# Mutational analysis of an antibody Fv modelled against a DUF4160 protein

The target is a DUF4160 domain-containing protein from Burkholderiales, and the sequence used may represent only one domain of it. The binding site spans strands, the loop between two of them, and an adjoining helical surface.

Target sequence: MKPKIAWVILNMPAVLPPFRAWRIVIYPNDHRPPHVHVLGVEEHARFELLCDLARVKLYSQKGFTLQQLRQLAAYLTRHIGQLCQQWENIHG

Starting Fv: VH: EVQLVESGGGLVQPGGSLRLSCAASGFNFRENSMHWVRQAPGKGLEWVASIDGYDGSTYYADSVKGRFTISADTSKNTAYLQMNSLRAEDTAVYYCARSSIFLTGNPEDDRIYWGQGTLVTVSS VL: DIQMTQSPSSLSASVGDRVTITCRASQDIDNWLAWYQQKPGKAPKLLIYSASNLESGVPSRFSGSRSGTDFTLTISSLQPEDFATYYCQQAYKVSEVLTFGQGTKVEIK

Predicted complex (target, then binder):
């Protein structure tokens, strides 16, 4: 019996290296506008990808401090080109 | 240089209408939210409405829903507040304010910039 | 919706006094709170961000602190230029809404 590898593989591969212990993922079933999820044990944030401005916008969060969100926004913005391309590869 | 210049305030009778304008310069309108905040004489600051300069999303205080409409013309870098069905309790100085839609690594970039205000008087 | 309850509404104090103003959030907002000073005829001026961080150029007699959902602005030794109205502002989702406390007017005793 093959394990349900499709479930595991499709279950949110990271699109960047983790920032500290937080994973950065794009869900294959999400809808526009382009965005990423940042996932920790008790933390969750959603950042919109404003690809034409090469910036990210915090949409929602739970469990992060303001300083942590600033650091996350800087990290995601530094990699915005890769994130925007990966969004299009998945949803385009 | 960042500038916010409000205009359109004045004296109006109850039930009347006014349109306020906030001409903005010195920043990218699409990277910011614009807000209207009012202050009645001798009272505190009360948020009224906001518009996201990137996607046009709007937000309203319950006290003004259905009577006030915030809008923007990105080609003119100008936000507007259409105020209908005005009441005496709407009498206030109306400030235009802007905030970034982004978090940055520099907390000073998250500063809210304020205009000087325009007075609206609703009186018989 | 997050409500900010500020107290007192006004207070009288003398130059040199220690002044304390409080704000309570209706739910946990972590340290996402700012304090503003406003003088008559002027727009509000930022004093404290992230509950306890002093804005550049603000005198060190101003400080902010947090205990759970209770936030405090302290002026350690009141100066003549500090007679003003003070507001707390919830700093969550400032791209969508600006939520203020009702203000505290600090007057000469």
């Amino acid at each position: 019996m093959k394990p349900k590898i499709a479930w595991v593989i499709l279950n949110m591969p990271a699109v960047l290296p983790p920032f500290r212990a937080w994973r950065i993922v794009i869900y294959p079933n999400d809808h526009r506008p382009p965005h990423v999820h940042v996932l920790g044990v008790e933390e969750h944030a959603r950042f919109e990808l404003l690809c034409d401005l090469a910036r990210v916008k915090l949409y929602s969060q739970k469990g992060f401090t303001l300083q942590q969100l600033r650091q996350l926004a800087a990290y995601l913005t530094r990699h915005i080109g890769q994130l925007c391309q990966q969004w299009e590869n998945i949803h385009g | 240089e960042v500038q916010l210049v409000e205009s359109g305030g004045g004296l109006v009778q109850p039930g009347g209408s006014l349109r306020l304008s906030c001409a903005a310069s010195g920043f990218n309108f699409r990277e910011n939210s614009m807000h209207w905040v009012r202050q009645a004489p001798g009272k505190g600051l009360e948020w009224v409405a906001s518009i996201d300069g990137y996607d046009g999303s709007t937000y309203y205080a319950d006290s003004v829903k259905g009577r006030f409409t915030i809008s923007a013309d990105t080609s003119k870098n100008t936000a507007y507040l259409q105020m209908n069905s005005l009441r005496a309790e709407d009498t206030a100085v109306y400030y235009c304010a802007r905030s970034s839609i982004f978090l940055t690594g520099n907390p000073e970039d998250d500063r809210i910039y304020w205009g000087q205000g325009t007075l609206v008087t609703v009186s018989s | 919706d997050i409500q900010m309850t500020q107290s007192p509404s006004s207070l009288s104090a003398s130059v040199g006094d220690r002044v304390t103003i409080t704000c309570r959030a209706s739910q946990d907002i972590d340290n996402w709170l700012a304090w503003y000073q406003q003088k008559p005829g002027k727009a509000p001026k930022l004093l404290i961000y992230s509950a306890s961080n002093l804005e550049s150029g603000v005198p060190s007699r101003f400080s902010g602190s947090r205990s759970g959902t209770d936030f405090t602005l302290t002026i350690s030794s009141l100066q003549p230029e500090d007679f003003a109205t003070y507001y707390c502002q919830q700093a969550y989702k400032v791209s969508e809404v600006l939520t203020f406390g009702q203000g505290t007017k600090v007057e000469i005793k």

All structures and binding outcomes here are predictions from modelled interfaces, not measurements. Numbering is sequential along each chain. Antibody residues are marked heavy-chain or light-chain, and their contact partners all belong to the target. Each round mutates the parent sequence, meaning the best design so far.

## 1. Heavy-chain Leu103 to Ile

Heavy-chain Leu103, in CDR-H3, packs against Leu58, Leu66 and Leu69. Following its mutation to Ile, the Fv is predicted to bind more tightly, and this variant becomes the parent sequence.

Ile keeps Leu58 and Leu69, while light-chain Asp30 and Tyr92 take up Leu66 in a shifted pose. Some contacts disappear, including the salt bridge from heavy-chain Glu31 to Arg55, so the gain may reflect a better overall fit.

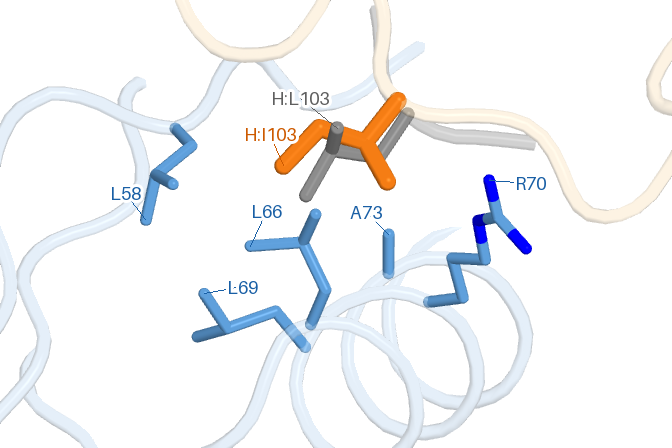
Heavy-chain Leu103 (gray) to Ile (orange), with target residues in blue, including Leu58, Leu66 and Leu69. Throughout, dashed lines are the polar contacts of just the one model drawn; the text goes by what most predictions agree on, which may be fewer bonds.

## 2. Heavy-chain Tyr54 to Phe and Phe102 to Met

Heavy-chain Tyr54, in CDR-H2, lies against Leu50, Asp52 and Leu53 and hydrogen-bonds to Asp52. Heavy-chain Phe102, in CDR-H3, covers Leu50, Arg55 and Val56. With Phe and Met in their respective places, predicted affinity is sharply lowered.

The model finds no reliable binding arrangement. A hydroxyl and an aromatic ring are removed together, so their contributions cannot be separated.

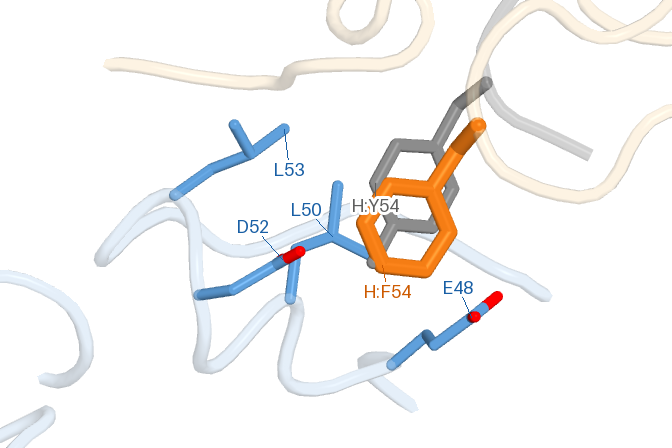
Heavy-chain Tyr54 to Phe, with target Glu48, Leu50, Asp52 and Leu53.

## 3. Heavy-chain Tyr54 to Leu

Here Leu alone replaces heavy-chain Tyr54 at the Asp52 loop. The modelled interaction is strongly disfavoured.

Again the Fv cannot be placed with confidence. Leu offers neither a flat ring nor a hydrogen-bond donor, suggesting that hydrophobicity is insufficient here.

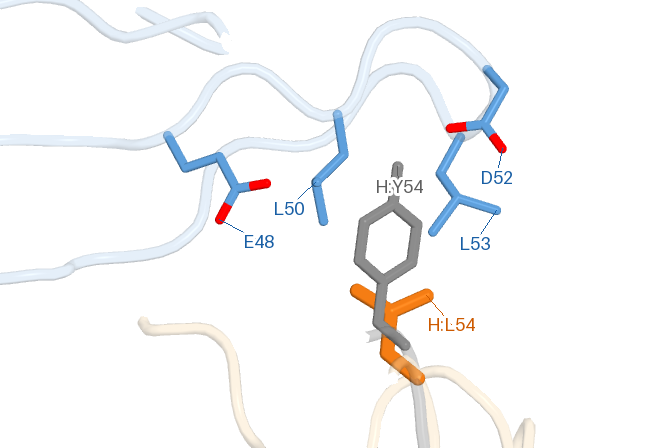
Heavy-chain Tyr54 to Leu, beside target Leu50, Asp52 and Leu53.

## 4. Heavy-chain Phe102 to Leu

Heavy-chain Phe102, which spans Leu50, Arg55 and Val56, becomes Leu. Computed binding falls far below that of the parent sequence.

Leu retains only Arg55, and other contacts rearrange, with heavy-chain Asp55 losing its salt bridge to Lys57. The smaller side chain probably cannot cover the strand surface as the ring does.

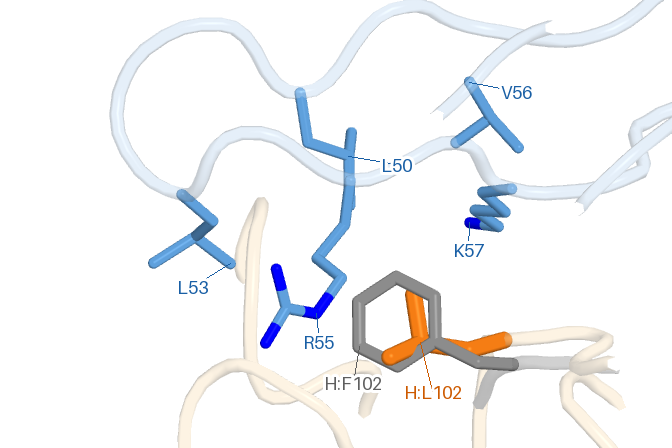
Heavy-chain Phe102 to Leu, with target Leu50, Arg55 and Val56.

## 5. Heavy-chain Ile103 to Tyr and Thr104 to Trp

Heavy-chain Ile103 contacts Leu58 and Leu69, whereas Thr104 only grazes Arg55 and Arg70. For predicted binding, mutating them to Tyr and Trp is highly detrimental.

Trp reaches Arg55, Val56 and Ala73, but Tyr keeps only Leu58. Two large rings may be more than this space accommodates, although neither is tested separately.

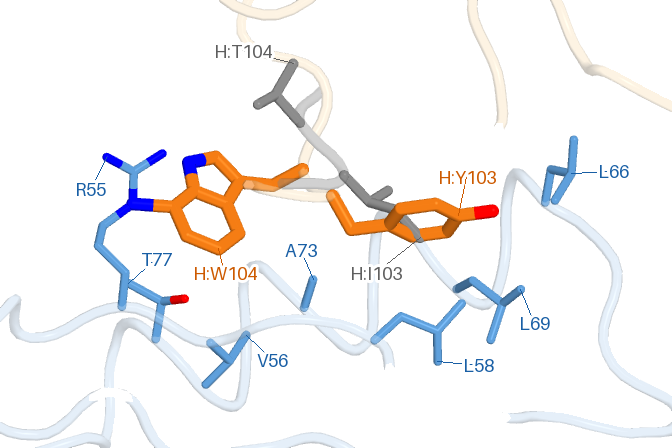
Heavy-chain Ile103 to Tyr and Thr104 to Trp, with target Arg55, Val56, Leu58, Leu69 and Ala73.

## 6. Heavy-chain Ser57 to Asp and light-chain Asn31 to Ser

Heavy-chain Ser57, in CDR-H2, has no stable partner, while light-chain Asn31, in CDR-L1, hydrogen-bonds to Arg70. Following mutation to Asp and Ser respectively, the Fv is expected to bind more tightly, and both changes enter the parent sequence.

Neither new residue contacts the target consistently. Heavy-chain Ile101 regains a contact with Lys57, light-chain Asp30 hydrogen-bonds to the Leu66 backbone, and light-chain Val94 meets Leu58, though some other light-chain packing is lost. The benefit appears indirect and cannot be assigned to either mutation.

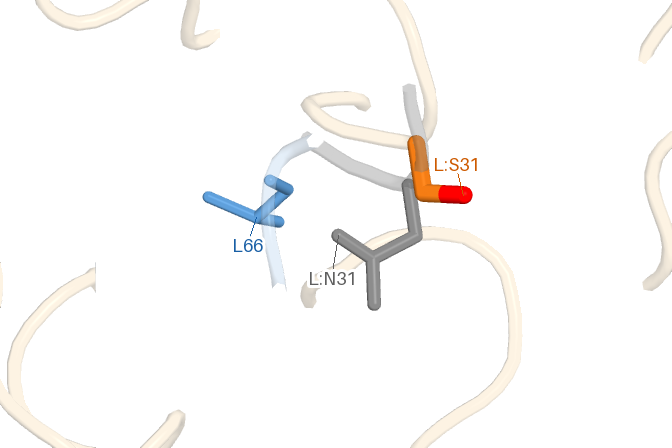
Light-chain Asn31 to Ser near target Leu66, with the earlier binder superimposed on the new pose.

## 7. Heavy-chain Ile101 to Phe and Phe102 to Ile

This round swaps heavy-chain Ile101, which rests on Lys57, with Phe102, which covers Leu50, Arg55 and Val56. Predicted affinity is greatly lowered.

Phe101 still meets Lys57, but Ile102 holds only Arg55, and a salt bridge and two hydrogen bonds vanish elsewhere. A neighbouring ring apparently cannot substitute for one at position 102.

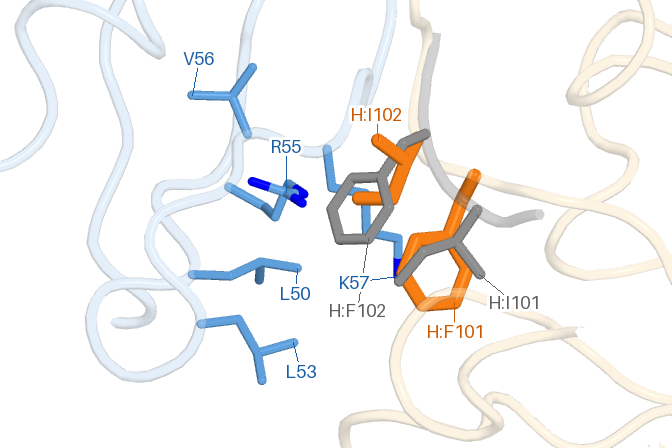
Heavy-chain Ile101 to Phe and Phe102 to Ile, with target Leu50, Arg55, Val56 and Lys57.

## 8. Heavy-chain Tyr54 to Leu and Phe102 to Asp

Heavy-chain Tyr54 and Phe102, the rings that share Leu50, become Leu and Asp. In this variant, the computed interaction is heavily disfavoured.

No dependable pose emerges. A carboxylate is likely a poor match for Leu50 and Val56, but Leu54 already has this effect alone, leaving the cost of Asp unknown.

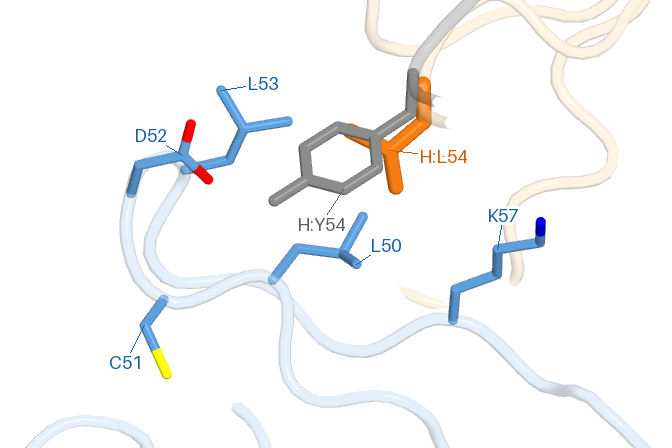
Heavy-chain Tyr54 to Leu near target Leu50, Asp52 and Leu53, with the variant superimposed on the earlier design's pose.

## 9. Heavy-chain Phe102 to Leu

The mutation from round 4 recurs in the updated parent sequence, where heavy-chain Phe102 has the same three partners. Predicted binding is down, though less steeply than before.

Leu again loses Leu50 and Val56. This time the surrounding contacts hold, which may explain the smaller penalty.

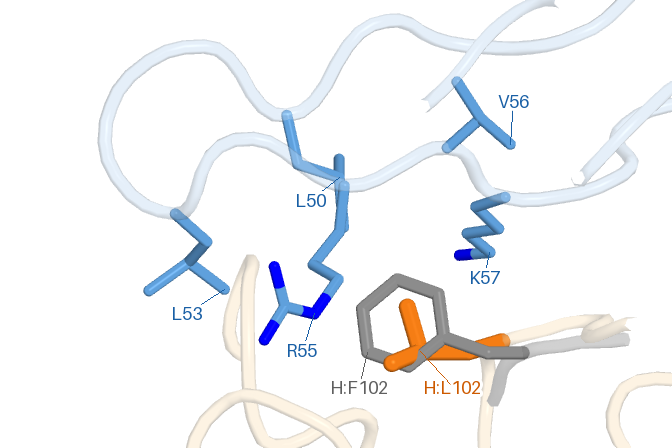
Heavy-chain Phe102 to Leu, beside target Leu50, Arg55, Val56 and Lys57.

## 10. Heavy-chain Tyr54 to Phe and Pro107 to Glu

Heavy-chain Tyr54, hydrogen-bonded to Asp52, becomes Phe, and Pro107, which brushes Arg70 from CDR-H3, becomes Glu. For modelled binding, the pair is severely detrimental.

Phe keeps Leu50 and Leu53 but loses Asp52, and Glu finds no lasting partner. A new salt bridge from heavy-chain Asp109 to Arg55 does not compensate. The missing hydroxyl is a plausible cause, though removing proline could also loosen the loop.

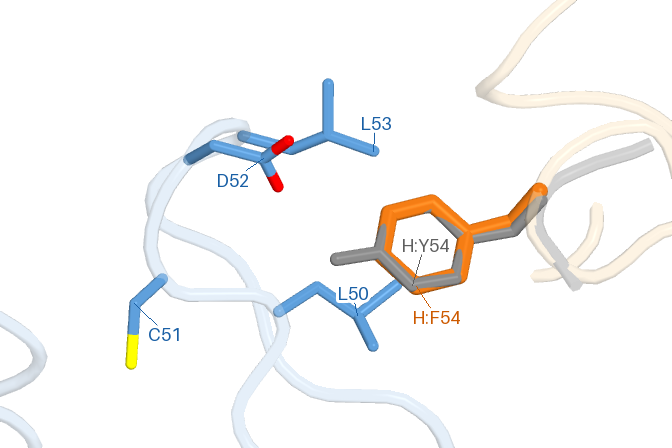
Heavy-chain Tyr54 to Phe, with target Leu50, Cys51, Asp52 and Leu53.

## 11. Light-chain Tyr92 to Asn

Light-chain Tyr92, in CDR-L3, hydrogen-bonds to Gln61. Following mutation to Asn, the Fv is predicted to bind about as tightly as the parent sequence, which is retained.

Asn makes no persistent contact, so the hydrogen bond seems dispensable, perhaps because water satisfies Gln61 equally well.

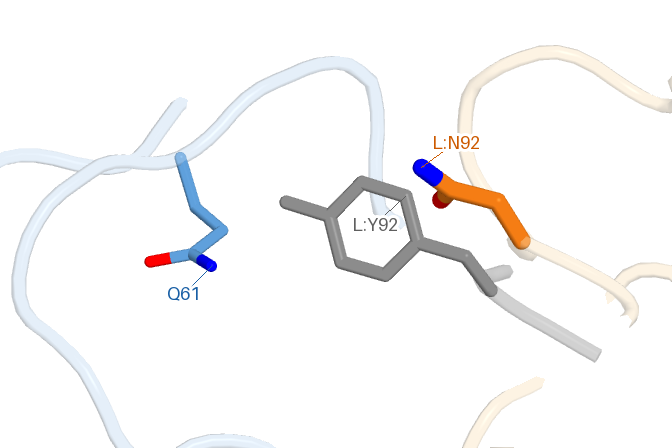
Light-chain Tyr92 to Asn, with target Gln61.

## 12. Heavy-chain Tyr54 to Trp

Trp replaces heavy-chain Tyr54 against Leu50, Asp52 and Leu53. Expected affinity is drastically lowered.

The model yields no credible pose. Trp is aromatic and can donate a hydrogen bond, so the site probably depends on the particular size and donor position of tyrosine.

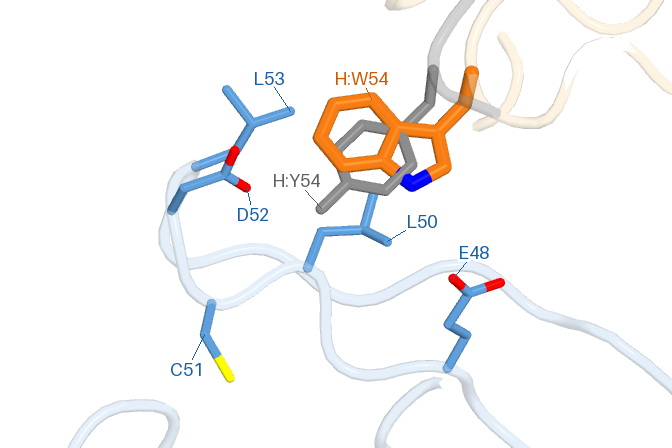
Heavy-chain Tyr54 to Trp, with target Glu48, Leu50, Asp52 and Leu53.

## 13. Heavy-chain Phe102 to Pro and light-chain Trp32 to Phe

Heavy-chain Phe102, on the strand surface, becomes Pro, while light-chain Trp32, against Leu66 and Leu69, becomes Phe. The predicted interaction is strongly disfavoured.

Light-chain Phe32 preserves both contacts, whereas Pro keeps only Arg55, and the salt bridge from heavy-chain Asp55 to Lys57 breaks. Earlier rounds make position 102 the likelier cause, without excluding a light-chain contribution.

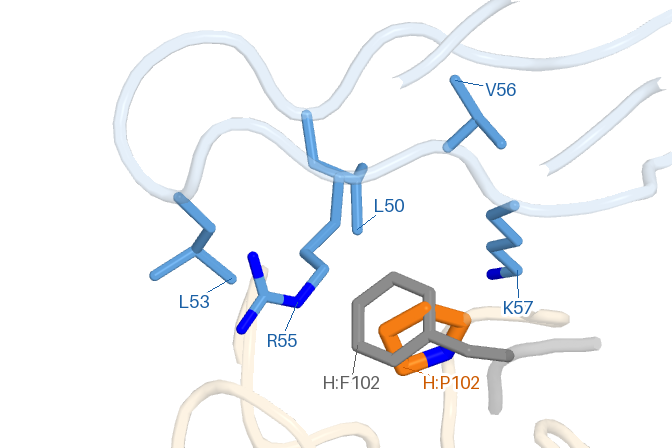
Heavy-chain Phe102 to Pro, with target Leu50, Arg55, Val56 and Lys57.

## 14. Heavy-chain Gly105 to Leu

Heavy-chain Gly105, in CDR-H3, makes only glancing contact with Arg70. With Leu in its place, computed binding is up, and the mutation joins the parent sequence.

Leu packs against Arg70, Gln71 and Ala74. It probably fills vacant space along the helix, where the methylene groups of Arg and Gln offer nonpolar surface.

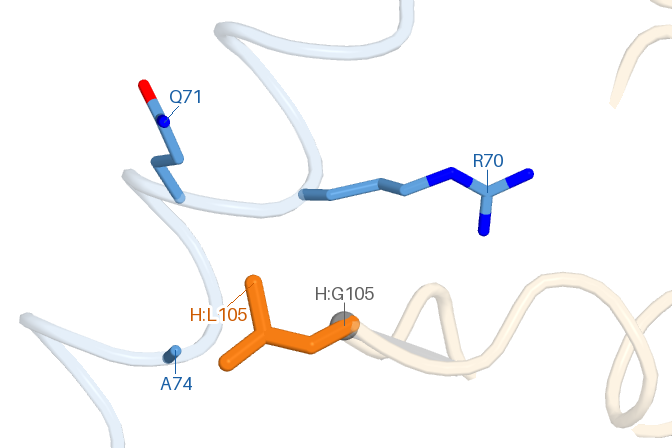
Heavy-chain Gly105 to Leu, with target Arg70, Gln71 and Ala74.

## 15. Heavy-chain Arg30 to Asn

Heavy-chain Arg30, in CDR-H1, forms a salt bridge with Asp52. For predicted binding, mutation to Asn is essentially neutral, and Arg is kept.

Asn loses the bridge and merely skims Leu53. The ion pair may contribute little once the cost of desolvating its charges is paid.

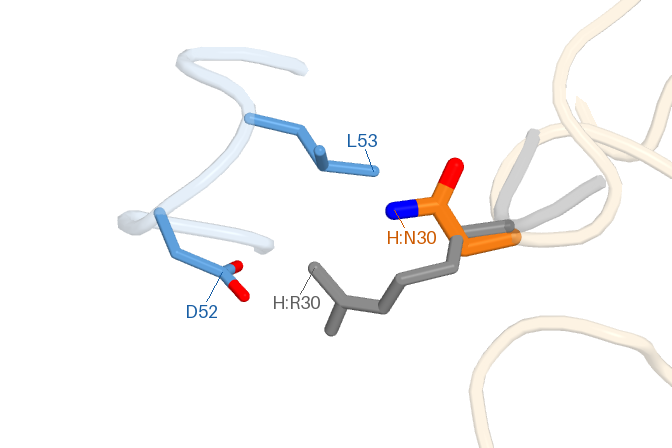
Heavy-chain Arg30 to Asn, with target Asp52 and Leu53.

## 16. Heavy-chain Asp55 to Arg

Heavy-chain Asp55, in CDR-H2, pairs with Lys57 but sits near the similarly charged Glu48. Following mutation to Arg, the Fv is expected to bind about as tightly as before, so Asp remains.

Arg pairs with Glu48 and rests against Pro33. One salt bridge replaces another, suggesting that this mixed-charge patch accepts either sign.

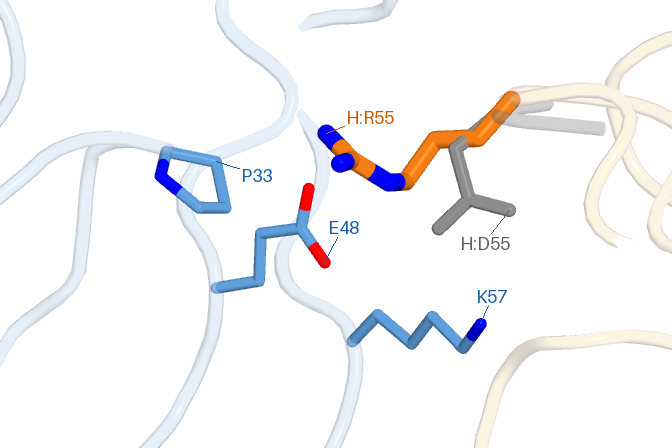
Heavy-chain Asp55 to Arg, with target Pro33, Glu48 and Lys57.

## 17. Heavy-chain Phe102 to Gly and Ile103 to Val

Heavy-chain Phe102 covers Leu50, Arg55 and Val56, and Ile103 now contacts Leu58, Leu69 and Arg70. With Gly and Val in their places, modelled affinity is greatly lowered.

Gly scarcely reaches Val56, while Val exchanges the former packing for Ala73 and a backbone hydrogen bond to Val56. Heavy-chain Ile101 gains a backbone hydrogen bond to Arg55, but Leu105 loses Gln71. The new bonds apparently cannot repay the lost nonpolar burial.

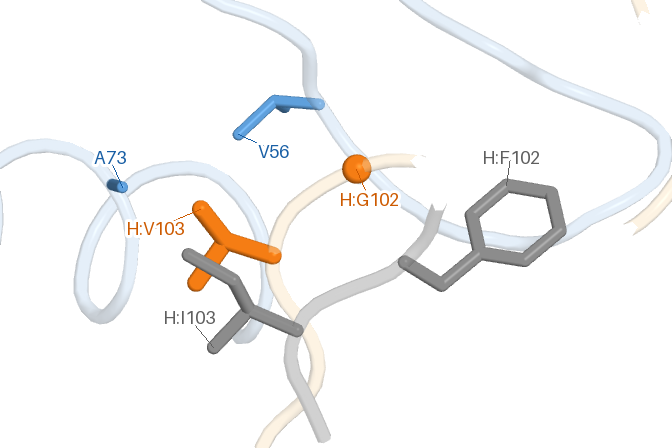
Heavy-chain Phe102 to Gly and Ile103 to Val near target Val56 and Ala73, with the earlier binder superimposed on the new pose.

## The resulting design

The best design is that of round 14, carrying heavy-chain Ser57 to Asp, Leu103 to Ile and Gly105 to Leu, together with light-chain Asn31 to Ser. Its interface is confidently modelled, and its predicted binding is far stronger than that of the starting Fv.

Final Fv: VH: EVQLVESGGGLVQPGGSLRLSCAASGFNFRENSMHWVRQAPGKGLEWVASIDGYDGDTYYADSVKGRFTISADTSKNTAYLQMNSLRAEDTAVYYCARSSIFITLNPEDDRIYWGQGTLVTVSS VL: DIQMTQSPSSLSASVGDRVTITCRASQDIDSWLAWYQQKPGKAPKLLIYSASNLESGVPSRFSGSRSGTDFTLTISSLQPEDFATYYCQQAYKVSEVLTFGQGTKVEIK

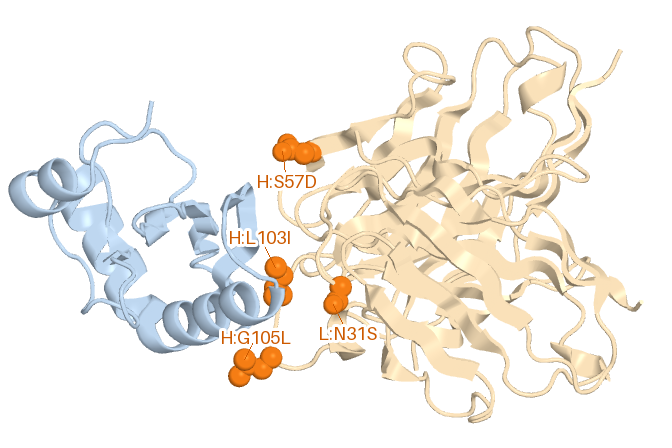
The whole final complex, with the target pale blue, the Fv pale orange and side chains that differ from the start as orange spheres.

## What the target favours

The predictions favour two aromatic anchors around target Leu50: heavy-chain Tyr54, which also hydrogen-bonds to Asp52, and heavy-chain Phe102, which extends across Arg55 and Val56. Toward the helix they favour branched aliphatic side chains, with heavy-chain Ile103 against Leu58 and Leu69 and heavy-chain Leu105 against Arg70, Gln71 and Ala74. The polar contacts of heavy-chain Arg30 and Asp55 and light-chain Tyr92 appear more negotiable.

The models argue against replacing Tyr54, even with another aromatic residue, against shrinking Phe102 or moving its ring, and against placing large rings at heavy-chain positions 103 and 104 together.